Substitutions in a minibinder against a YokE-like PH domain

The target is a YokE-like PH domain-containing protein from Actinomycetes.

Target sequence: MAEKIVHRAQSLVEPGEIVQGAFAGQPTITNRIGQGGYRIVVATDRRFLVFRSGTFSQTVIKDLVEESPRDQRLGEPGGIFHDVAVGSLTMKVNFRYFAQVRAIDLALDPSGS

Starting binder sequence: GKVSKKPAFAIIDEIMKGIPQLATPAIAMAAKVAGEELTPEQEEAIDDLEDNMIHIAKNPKKYPEYVKYAKLYKKLKKLINQ

Predicted structure:
């Protein structure tokens, strides 16, 4: 799942821009989870990009919804679904993407301290 | 063989209500139970449902509130594989 998204995201960023991780999630700002499909978040060395995905797909990248600064941590994930905030969007992120969430936060401060 | 669709749909509905984040995967499973040909995206969603149920079943002490849905999912799989 996540590797497929990261692979597809490489063609959507600028030359020299580095994809640091990617994941899918379900918006929670609607009244019903799962209504409006999935969103895909791509984190690069420059920005967060938020795309729509399909109704059933978490790996098909459609139109860009939002671009926001690459300056916030997503938070240490836990449980089956973790709440993530990116730009104006809040979403539920499944445990299968937790390695990506950690990698994105690690890349934000790569000093290794 | 022939599956009784009513008990399978009832299980699917219960999973959707209990774990709303799995509603989209559950809808794809309902399409499968109904005998529809599935798109690759719907098959991906069914795999998503199964991955979550296996994860819950392997970690019952961590997710005690979800264990009943993993048990229901096992029953559902028996119904659709008959």
């Amino acid at each position: 799942m996540a590797e497929k998204i990261v692979h597809r995201a490489q063609s959507l960023v600028e030359p020299g821009e580095i994809v640091q991780g990617a994941f899918a999630g379900q918006p929670t700002i609607t009244n019903r989870i799962g209504q409006g499909g999935y969103r895909i978040v791509v984190a690069t060395d420059r920005r967060f990009l938020v795309f729509r995905s399909g109704t059933f797909s978490q790996t098909v990248i459609k139109d860009l919804v939002e671009e926001s600064p690459r300056d916030q941590r997503l938070g240490e994930p836990g449980g089956i679904f973790h709440d993530v905030a990116v730009g104006s969007l809040t979403m539920k992120v499944n445990f299968r993407y937790f390695a990506q969430v950690r990698a994105i936060d690690l890349a934000l401060d790569p000093s290794g301290s | 063989g022939k599956v009784s669709k009513k008990p399978a749909f009832a299980i699917i509905d219960e999973i959707m209500k209990g774990i709303p984040q799995l509603a989209t995967p559950a809808i794809a499973m309902a399409a499968k139970v109904a005998g529809e040909e599935l798109t690759p995206e719907q098959e991906e969603a069914i795999d998503d449902l199964e991955d979550n149920m296996i994860h819950i079943a392997k970690n019952p002490k961590k997710y005690p509130e979800y264990v009943k849905y993993a048990k229901l999912y096992k029953k559902l799989k028996k119904l659709i594989n008959q």

Every structure and every change in binding described here is a prediction, and none has been measured.

Our first step makes three substitutions in the binder's third helix: Glu41Tyr, Ala45Asp and Asp48Tyr. Glu41 touches the target's Phe56 and Ser57, Ala45 also meets Phe56, and Asp48 hydrogen-bonds to target Gln58 and forms a salt bridge with target Arg96. The variant is predicted to bind worse. Tyr48 bonds to target Asn94, but binder positions 27, 28, 41, 42 and 45 all lose Phe56, perhaps because a charge at 45 suits that ring poorly. The starting design remains our template, the best so far, on which each step builds.

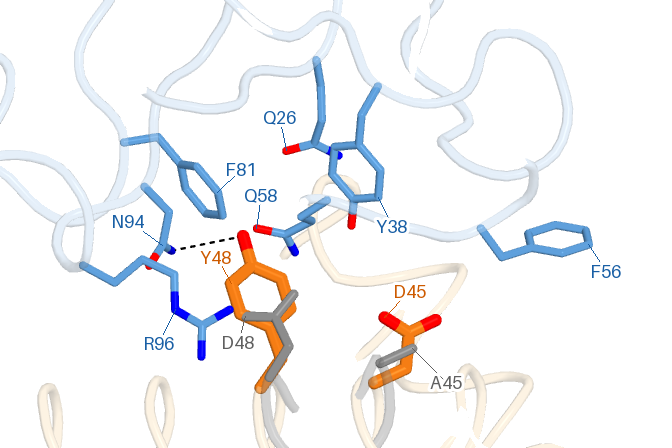
Asp48Tyr and Ala45Asp near target Tyr38, Phe56 and Arg96, with old side chains gray, new ones orange and target residues blue. Each close-up shows one of several predicted models, with close polar atoms joined by dashes; the discussion ignores those that don't recur across predictions.

Next come Glu44His and Asp51Asn. Glu44 touches target Met1 and hydrogen-bonds to Thr59 and the Gln58 backbone, while Asp51 pairs with target Arg96. The predicted effect is negative. His44 finds no steady partner and Asn51 only grazes the target, so either loss could be responsible.

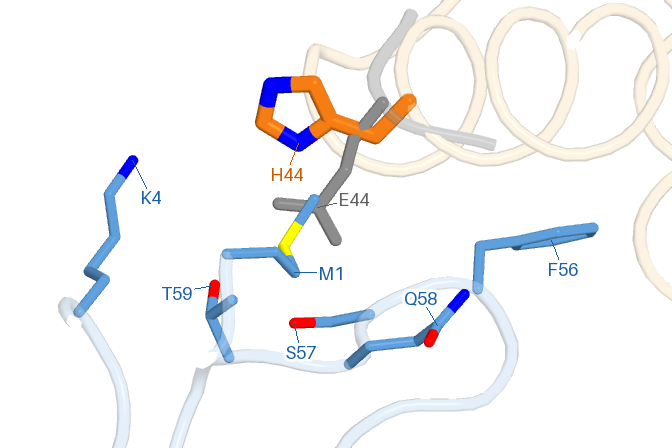
Glu44His beside target Met1, Gln58 and Thr59.

Now we try Pro20Phe, Gln21Thr and Asp48Trp. In a binder loop, Pro20 brushes target Ile33, and Gln21 lies against target Phe81 and Lys92 while its backbone bonds to Gln26. Asp48 holds target Gln58 and Arg96. This design is predicted to bind worse. Both new rings find contacts, but these may not repay the lost salt bridge and the lost bonds to Gln26 and Gln58.

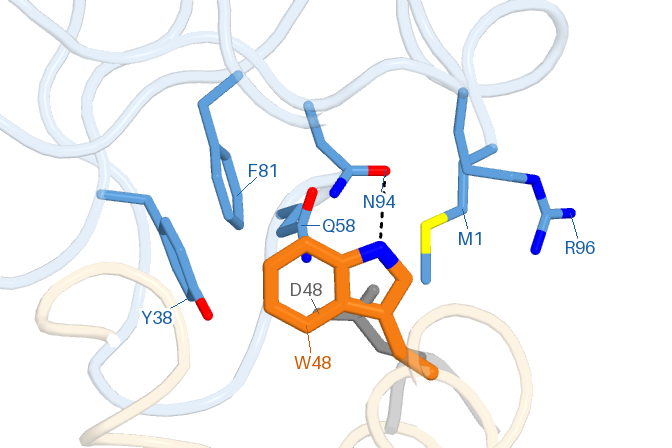
Asp48Trp among target Phe81, Asn94 and Arg96.

Take Gln21Leu with Asp51Glu, changing the residue on target Phe81 and Lys92 and a partner of target Arg96. The pair is predicted to bind better and becomes the template. Leu21 keeps the loop's contacts, including the backbone bond, while Glu51 keeps the salt bridge and also reaches target Phe95. Either a greasier loop or a longer acid could account for the gain.

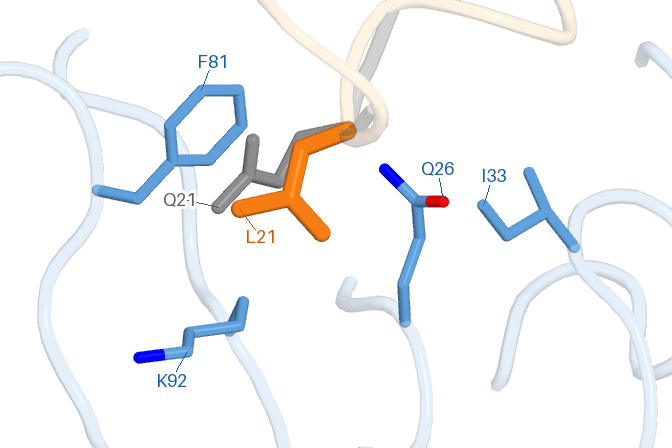
Gln21Leu beside target Gln26, Phe81 and Lys92.

In the binder's second helix, Thr24Arg replaces a residue resting on target Phe56. The predicted effect is large and positive, and we carry it forward. Arginine extends along the target's Gly36, Tyr38, Thr55 and Phe56, hydrogen-bonding to the backbones of Gly36 and Thr55. Its length and its hydrogen-bond donors probably let it engage loops that threonine cannot reach.

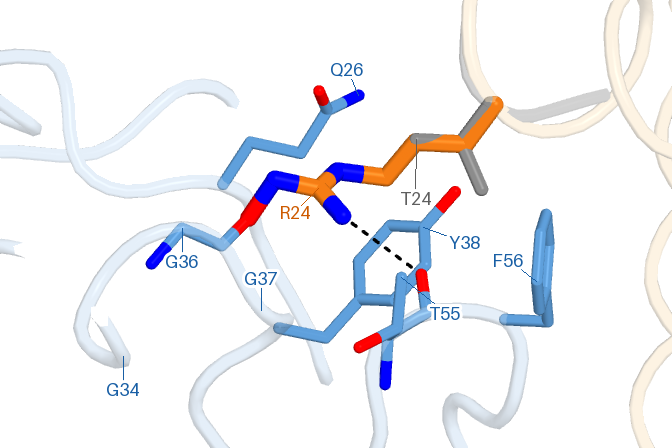
Thr24Arg with target Gly36, Tyr38, Thr55 and Phe56.

The next step combines Leu22Phe, Glu41Gln and His55Met. On the target, Leu22 touches Phe81, Glu41 touches Phe56 and Ser57, and His55 touches Phe95. Predicted binding is far worse. All those contacts survive and Met55 adds target Ile80, although binder Tyr63 loses its bond to the target's Gly79 backbone. The contacts hardly explain so large a drop.

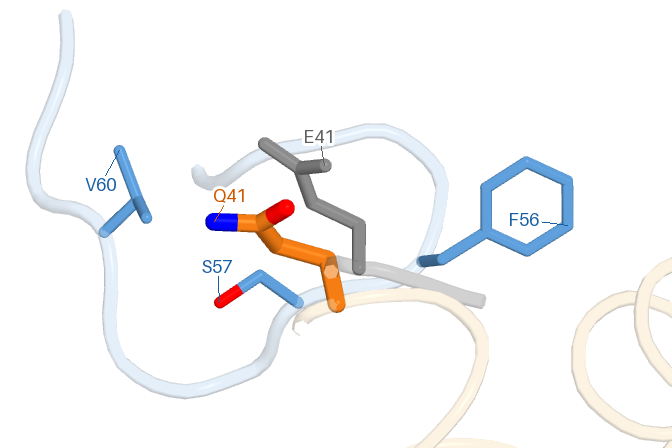
Glu41Gln near target Phe56 and Ser57.

Consider Asp48Glu alone. The aspartate bonds to target Gln58 and holds target Arg96 through both a salt bridge and a backbone hydrogen bond. The variant is predicted to bind far worse. Glutamate keeps the side-chain interactions but loses the backbone bond, and binder Glu44 slips off target Ser57. With the charge unchanged, the likely problem is fitting a longer acid to the same partners.

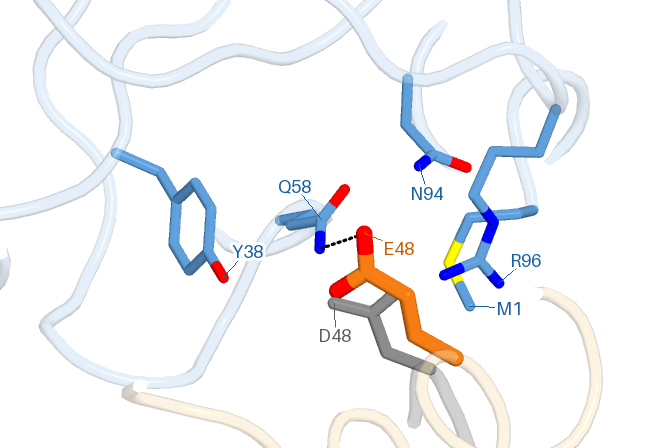
Asp48Glu with target Gln58 and Arg96.

We turn to Leu21Glu, Gln42Met and Asp48Phe. Leu21 contacts target Gln26, Phe81 and Lys92, Gln42 touches target Phe56, and Asp48 bonds to target Gln58 and Arg96. The predicted effect is positive, and all three enter the template. Glu21 loses the Gln26 bond but stays by Phe81 and the positively charged Lys92, Met42 stays on Phe56, and Phe48 lies across target Gln58, Asn94 and Arg96. Added nonpolar packing may outweigh the lost bonds, though we cannot credit any one substitution.

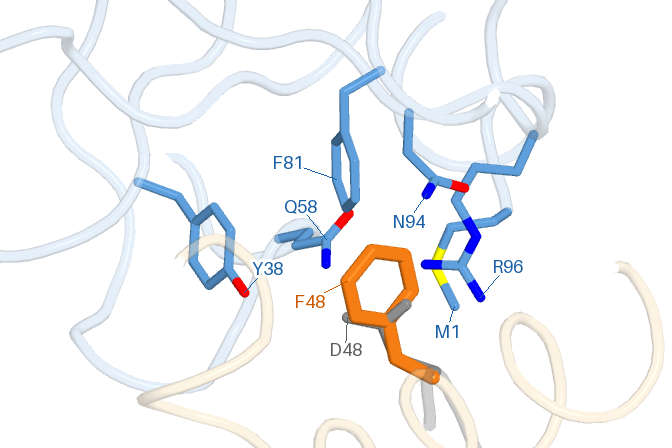
Asp48Phe among target Gln58, Asn94 and Arg96.

Glu51Leu replaces the acid that touches target Phe95 and pairs with Arg96. Predicted binding is about the same, so the template stays. Leucine meets both residues without a salt bridge, which suggests that packing can stand in for charge here.

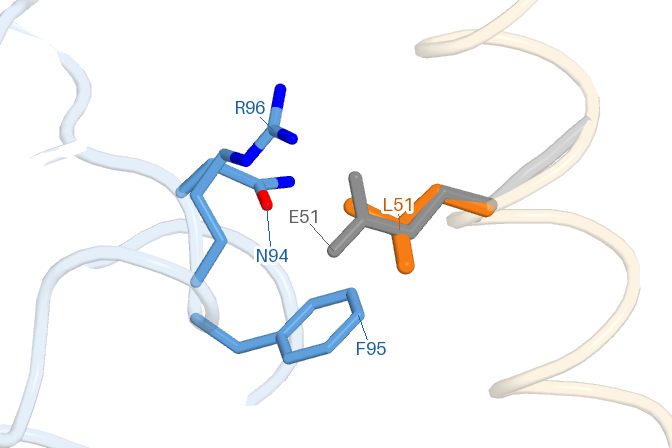
Glu51Leu beside target Phe95 and Arg96.

Pro40Glu changes a residue in the binder's third helix that has no steady contact with the target. The predicted effect is neutral. Glutamate makes none either, which is probably why it matters little, and we keep the proline.

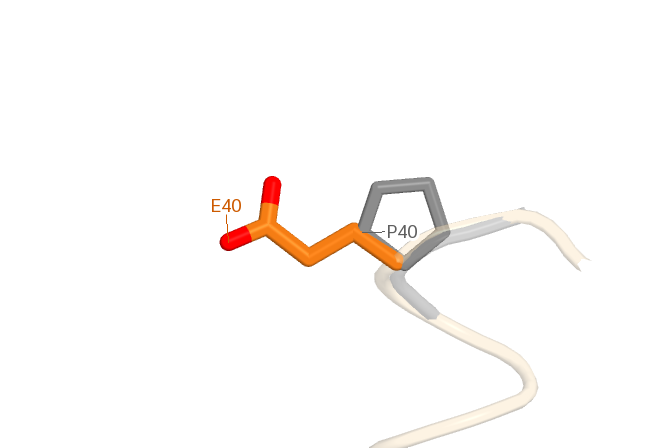
Pro40Glu, with no target residue near enough to be drawn.

Now take Glu21Ile, Leu22Phe and Glu51Ile. Both loop residues touch target Phe81, Glu21 also meets target Lys92, and Glu51 spans target Phe95 and Arg96. The design is predicted to bind worse. Ile21 adds target Gln26, but Ile51 loses Phe95 and the salt bridge. Binder Tyr63 loses its bond to target Gly79, as in the earlier Phe22 variant, hinting that a ring at 22 shifts the neighboring interface.

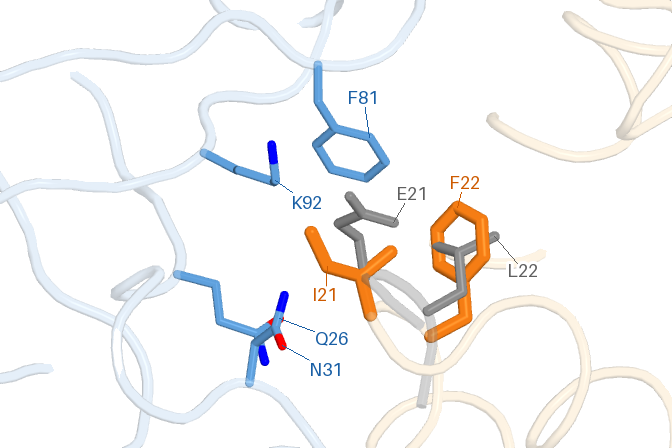
Glu21Ile and Leu22Phe near target Gln26, Phe81 and Lys92.

Next are Ile19Val, Arg24Pro and Glu44Asp. Ile19 grazes target Phe81, Arg24 now lies along target Gly37, Thr55 and Phe56, and Glu44 bonds to target Ser57 and the Gln58 backbone. Predicted binding is essentially unchanged, and the template stands. Val19 still grazes Phe81, Pro24 touches only target Tyr38, and Asp44 has no steady partner. The contacts do not explain this tolerance, given arginine's earlier benefit.

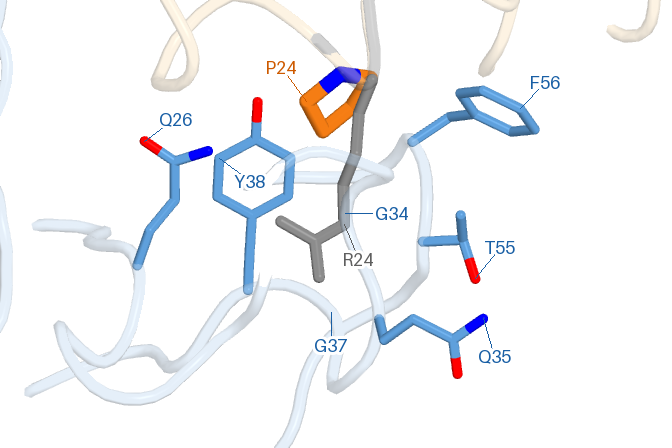
Arg24Pro with target Tyr38, Thr55 and Phe56.

Glu41Ile and Phe48Trp replace a residue touching target Ser57 and the ring across target Gln58, Asn94 and Arg96. The predicted effect is negative. Ile41 adds target Phe56, and Trp48 reaches target Tyr38 and Phe81 and bonds to Asn94, but it leaves Gln58, and binder Glu44 loses its hydrogen bonds. The larger ring may seat the helix less well.

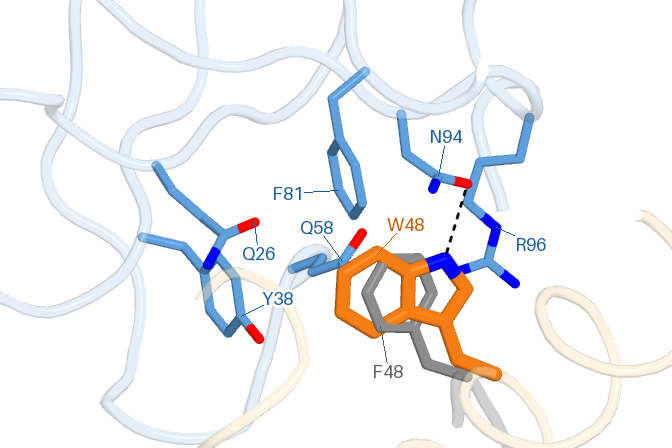
Phe48Trp among target Tyr38, Phe81, Asn94 and Arg96.

We move to Pro20Asp, Glu21Trp and Pro25Ser. The prolines lightly touch target Gln26 and Tyr38 respectively, and Glu21 meets target Phe81 and Lys92. This variant is predicted to bind far worse. Trp21 regains the backbone bond to Gln26 and trades Lys92 for target Ile80, while Asp20 and Ser25 make no steady contact and binder Leu22 leaves Phe81. Adding bulk while removing two rigid prolines plausibly reshapes the loop.

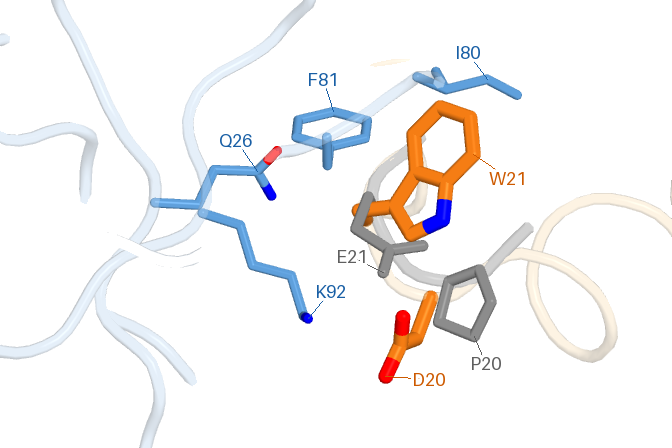
Glu21Trp and Pro20Asp near target Gln26, Ile80, Phe81 and Lys92.

Another step joins Glu21His, Glu41Lys and Phe48Ile. On the target, Glu21 touches Phe81 and Lys92, Glu41 touches Ser57, and Phe48 covers Gln58, Asn94 and Arg96. The predicted effect is strongly negative. His21 and Lys41 keep their partners, but Ile48 misses Asn94. A branched side chain may be a poor replacement for the flat ring, though the charge changes could also contribute.

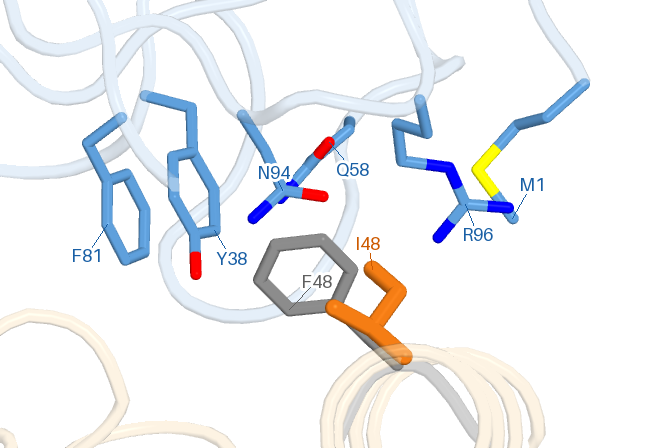
Phe48Ile with target Gln58, Asn94 and Arg96.

With Glu51Thr and Tyr66Asn, we alter the acid on target Phe95 and Arg96 and a fourth-helix residue on target Ile80. Predicted binding holds about level, and neither is kept. Thr51 touches only Arg96, Asn66 still meets Ile80, and binder Phe48 gains target Phe81. Again the salt bridge appears dispensable.

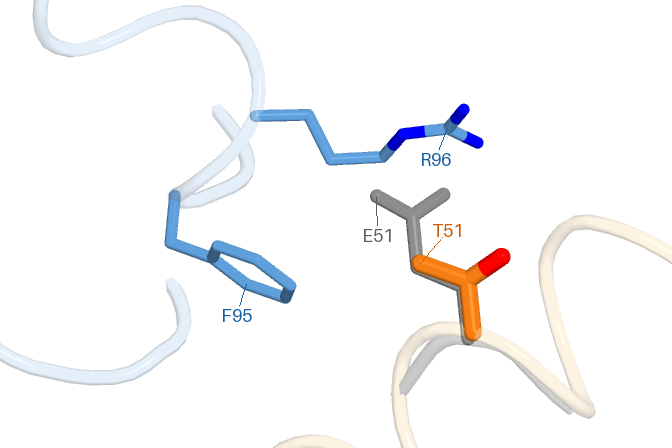
Glu51Thr beside target Phe95 and Arg96.

Then come Ala45Trp, Glu51Tyr and Tyr63Met. Ala45 sits against target Phe56, Glu51 against target Phe95 and Arg96, and Tyr63 against target Gly79 and Ile80. The design is predicted to bind far worse. Tyr51 and Met63 keep their neighbors but lose the salt bridge and the Gly79 bond. Trp45 makes new contacts while binder Arg24 and Ile27 lose Phe56, which suggests crowding.

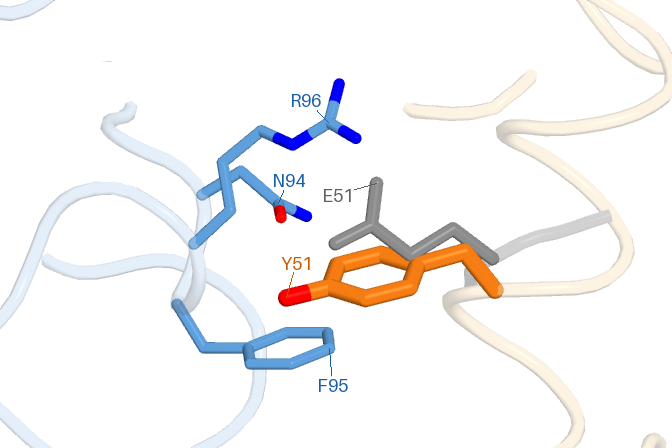
Glu51Tyr near target Asn94, Phe95 and Arg96.

Glu21Gln restores the starting residue where glutamate touches target Phe81 and Lys92. The predicted effect is neutral, and Glu21 stays. Glutamine keeps both contacts and recovers the backbone bond to target Gln26, so that bond and the charge may matter little, or may offset each other.

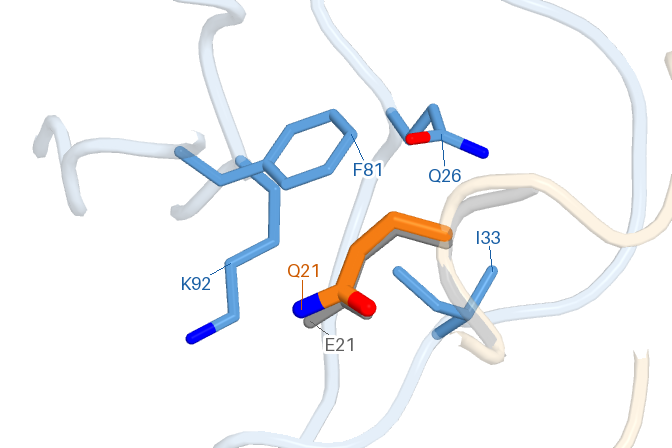
Glu21Gln beside target Gln26, Phe81 and Lys92.

Ile27Leu and Ala45Trp change two binder residues that both rest on target Phe56. Predicted binding is far worse. Trp45 touches target Tyr38, Phe56 and Gln58 and bonds to the Phe56 backbone, but Leu27 has no steady contact and binder Ala28 loses Phe56. Once more, tryptophan seems to gain its contacts at its neighbors' expense.

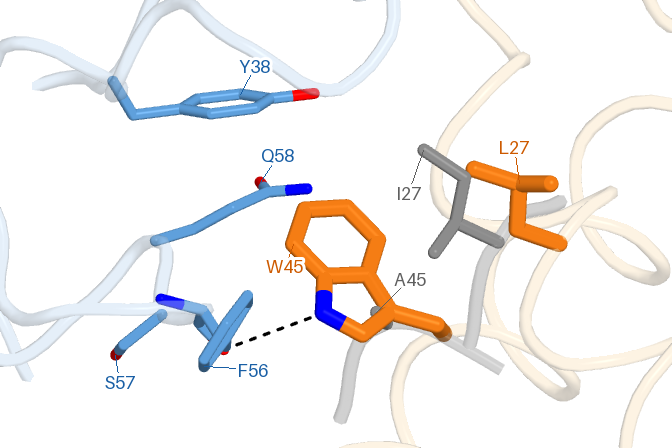
Ala45Trp and Ile27Leu around target Tyr38, Phe56 and Gln58.

The best design overall is therefore the template carrying Gln21Glu, Thr24Arg, Gln42Met, Asp48Phe and Asp51Glu relative to the start. It is predicted to bind far better than the starting design, and its interface is modelled with confidence.

Final binder sequence: GKVSKKPAFAIIDEIMKGIPELARPAIAMAAKVAGEELTPEMEEAIDFLEENMIHIAKNPKKYPEYVKYAKLYKKLKKLINQ

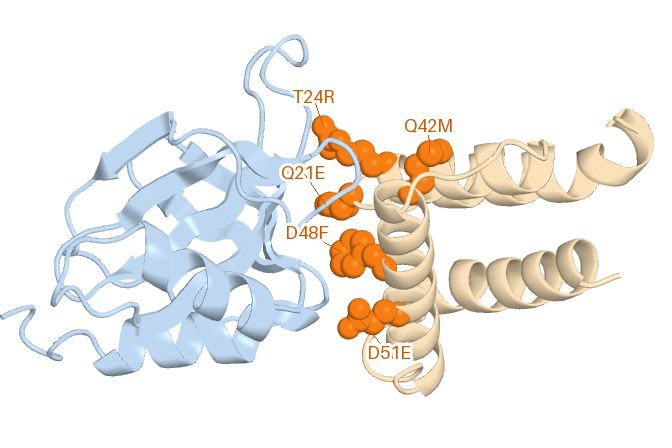
The final complex, with the target pale blue, the binder pale orange and the side chains that differ from the start as orange spheres.

So what does this target want? The predictions favor a close, largely nonpolar fit around its Phe56, supplied by binder Ile27, Ala28, Met42 and a small Ala45. Arginine at binder position 24, reaching the target's loop backbone, gives the clearest single gain, although proline is tolerated in one combination. Against target Gln58, Asn94 and Arg96, the favored design places phenylalanine at binder position 48, with glutamate or leucine at 51 also reaching target Phe95. Target Phe81 is met by binder Leu22 and by glutamate or glutamine at 21, while binder Ile56, Tyr63 and Tyr66 gather around target Ile80.

The predictions argue most directly against lengthening the binder's Asp48 to glutamate. Less certainly, because these substitutions come in groups, they disfavor bulk or charge at 45, phenylalanine at 22, tyrosine, tryptophan or isoleucine at 48, and a bulky 21 combined with losing the nearby prolines. Above all, they tend to favor side chains that add contact while leaving their neighbors in place on the target.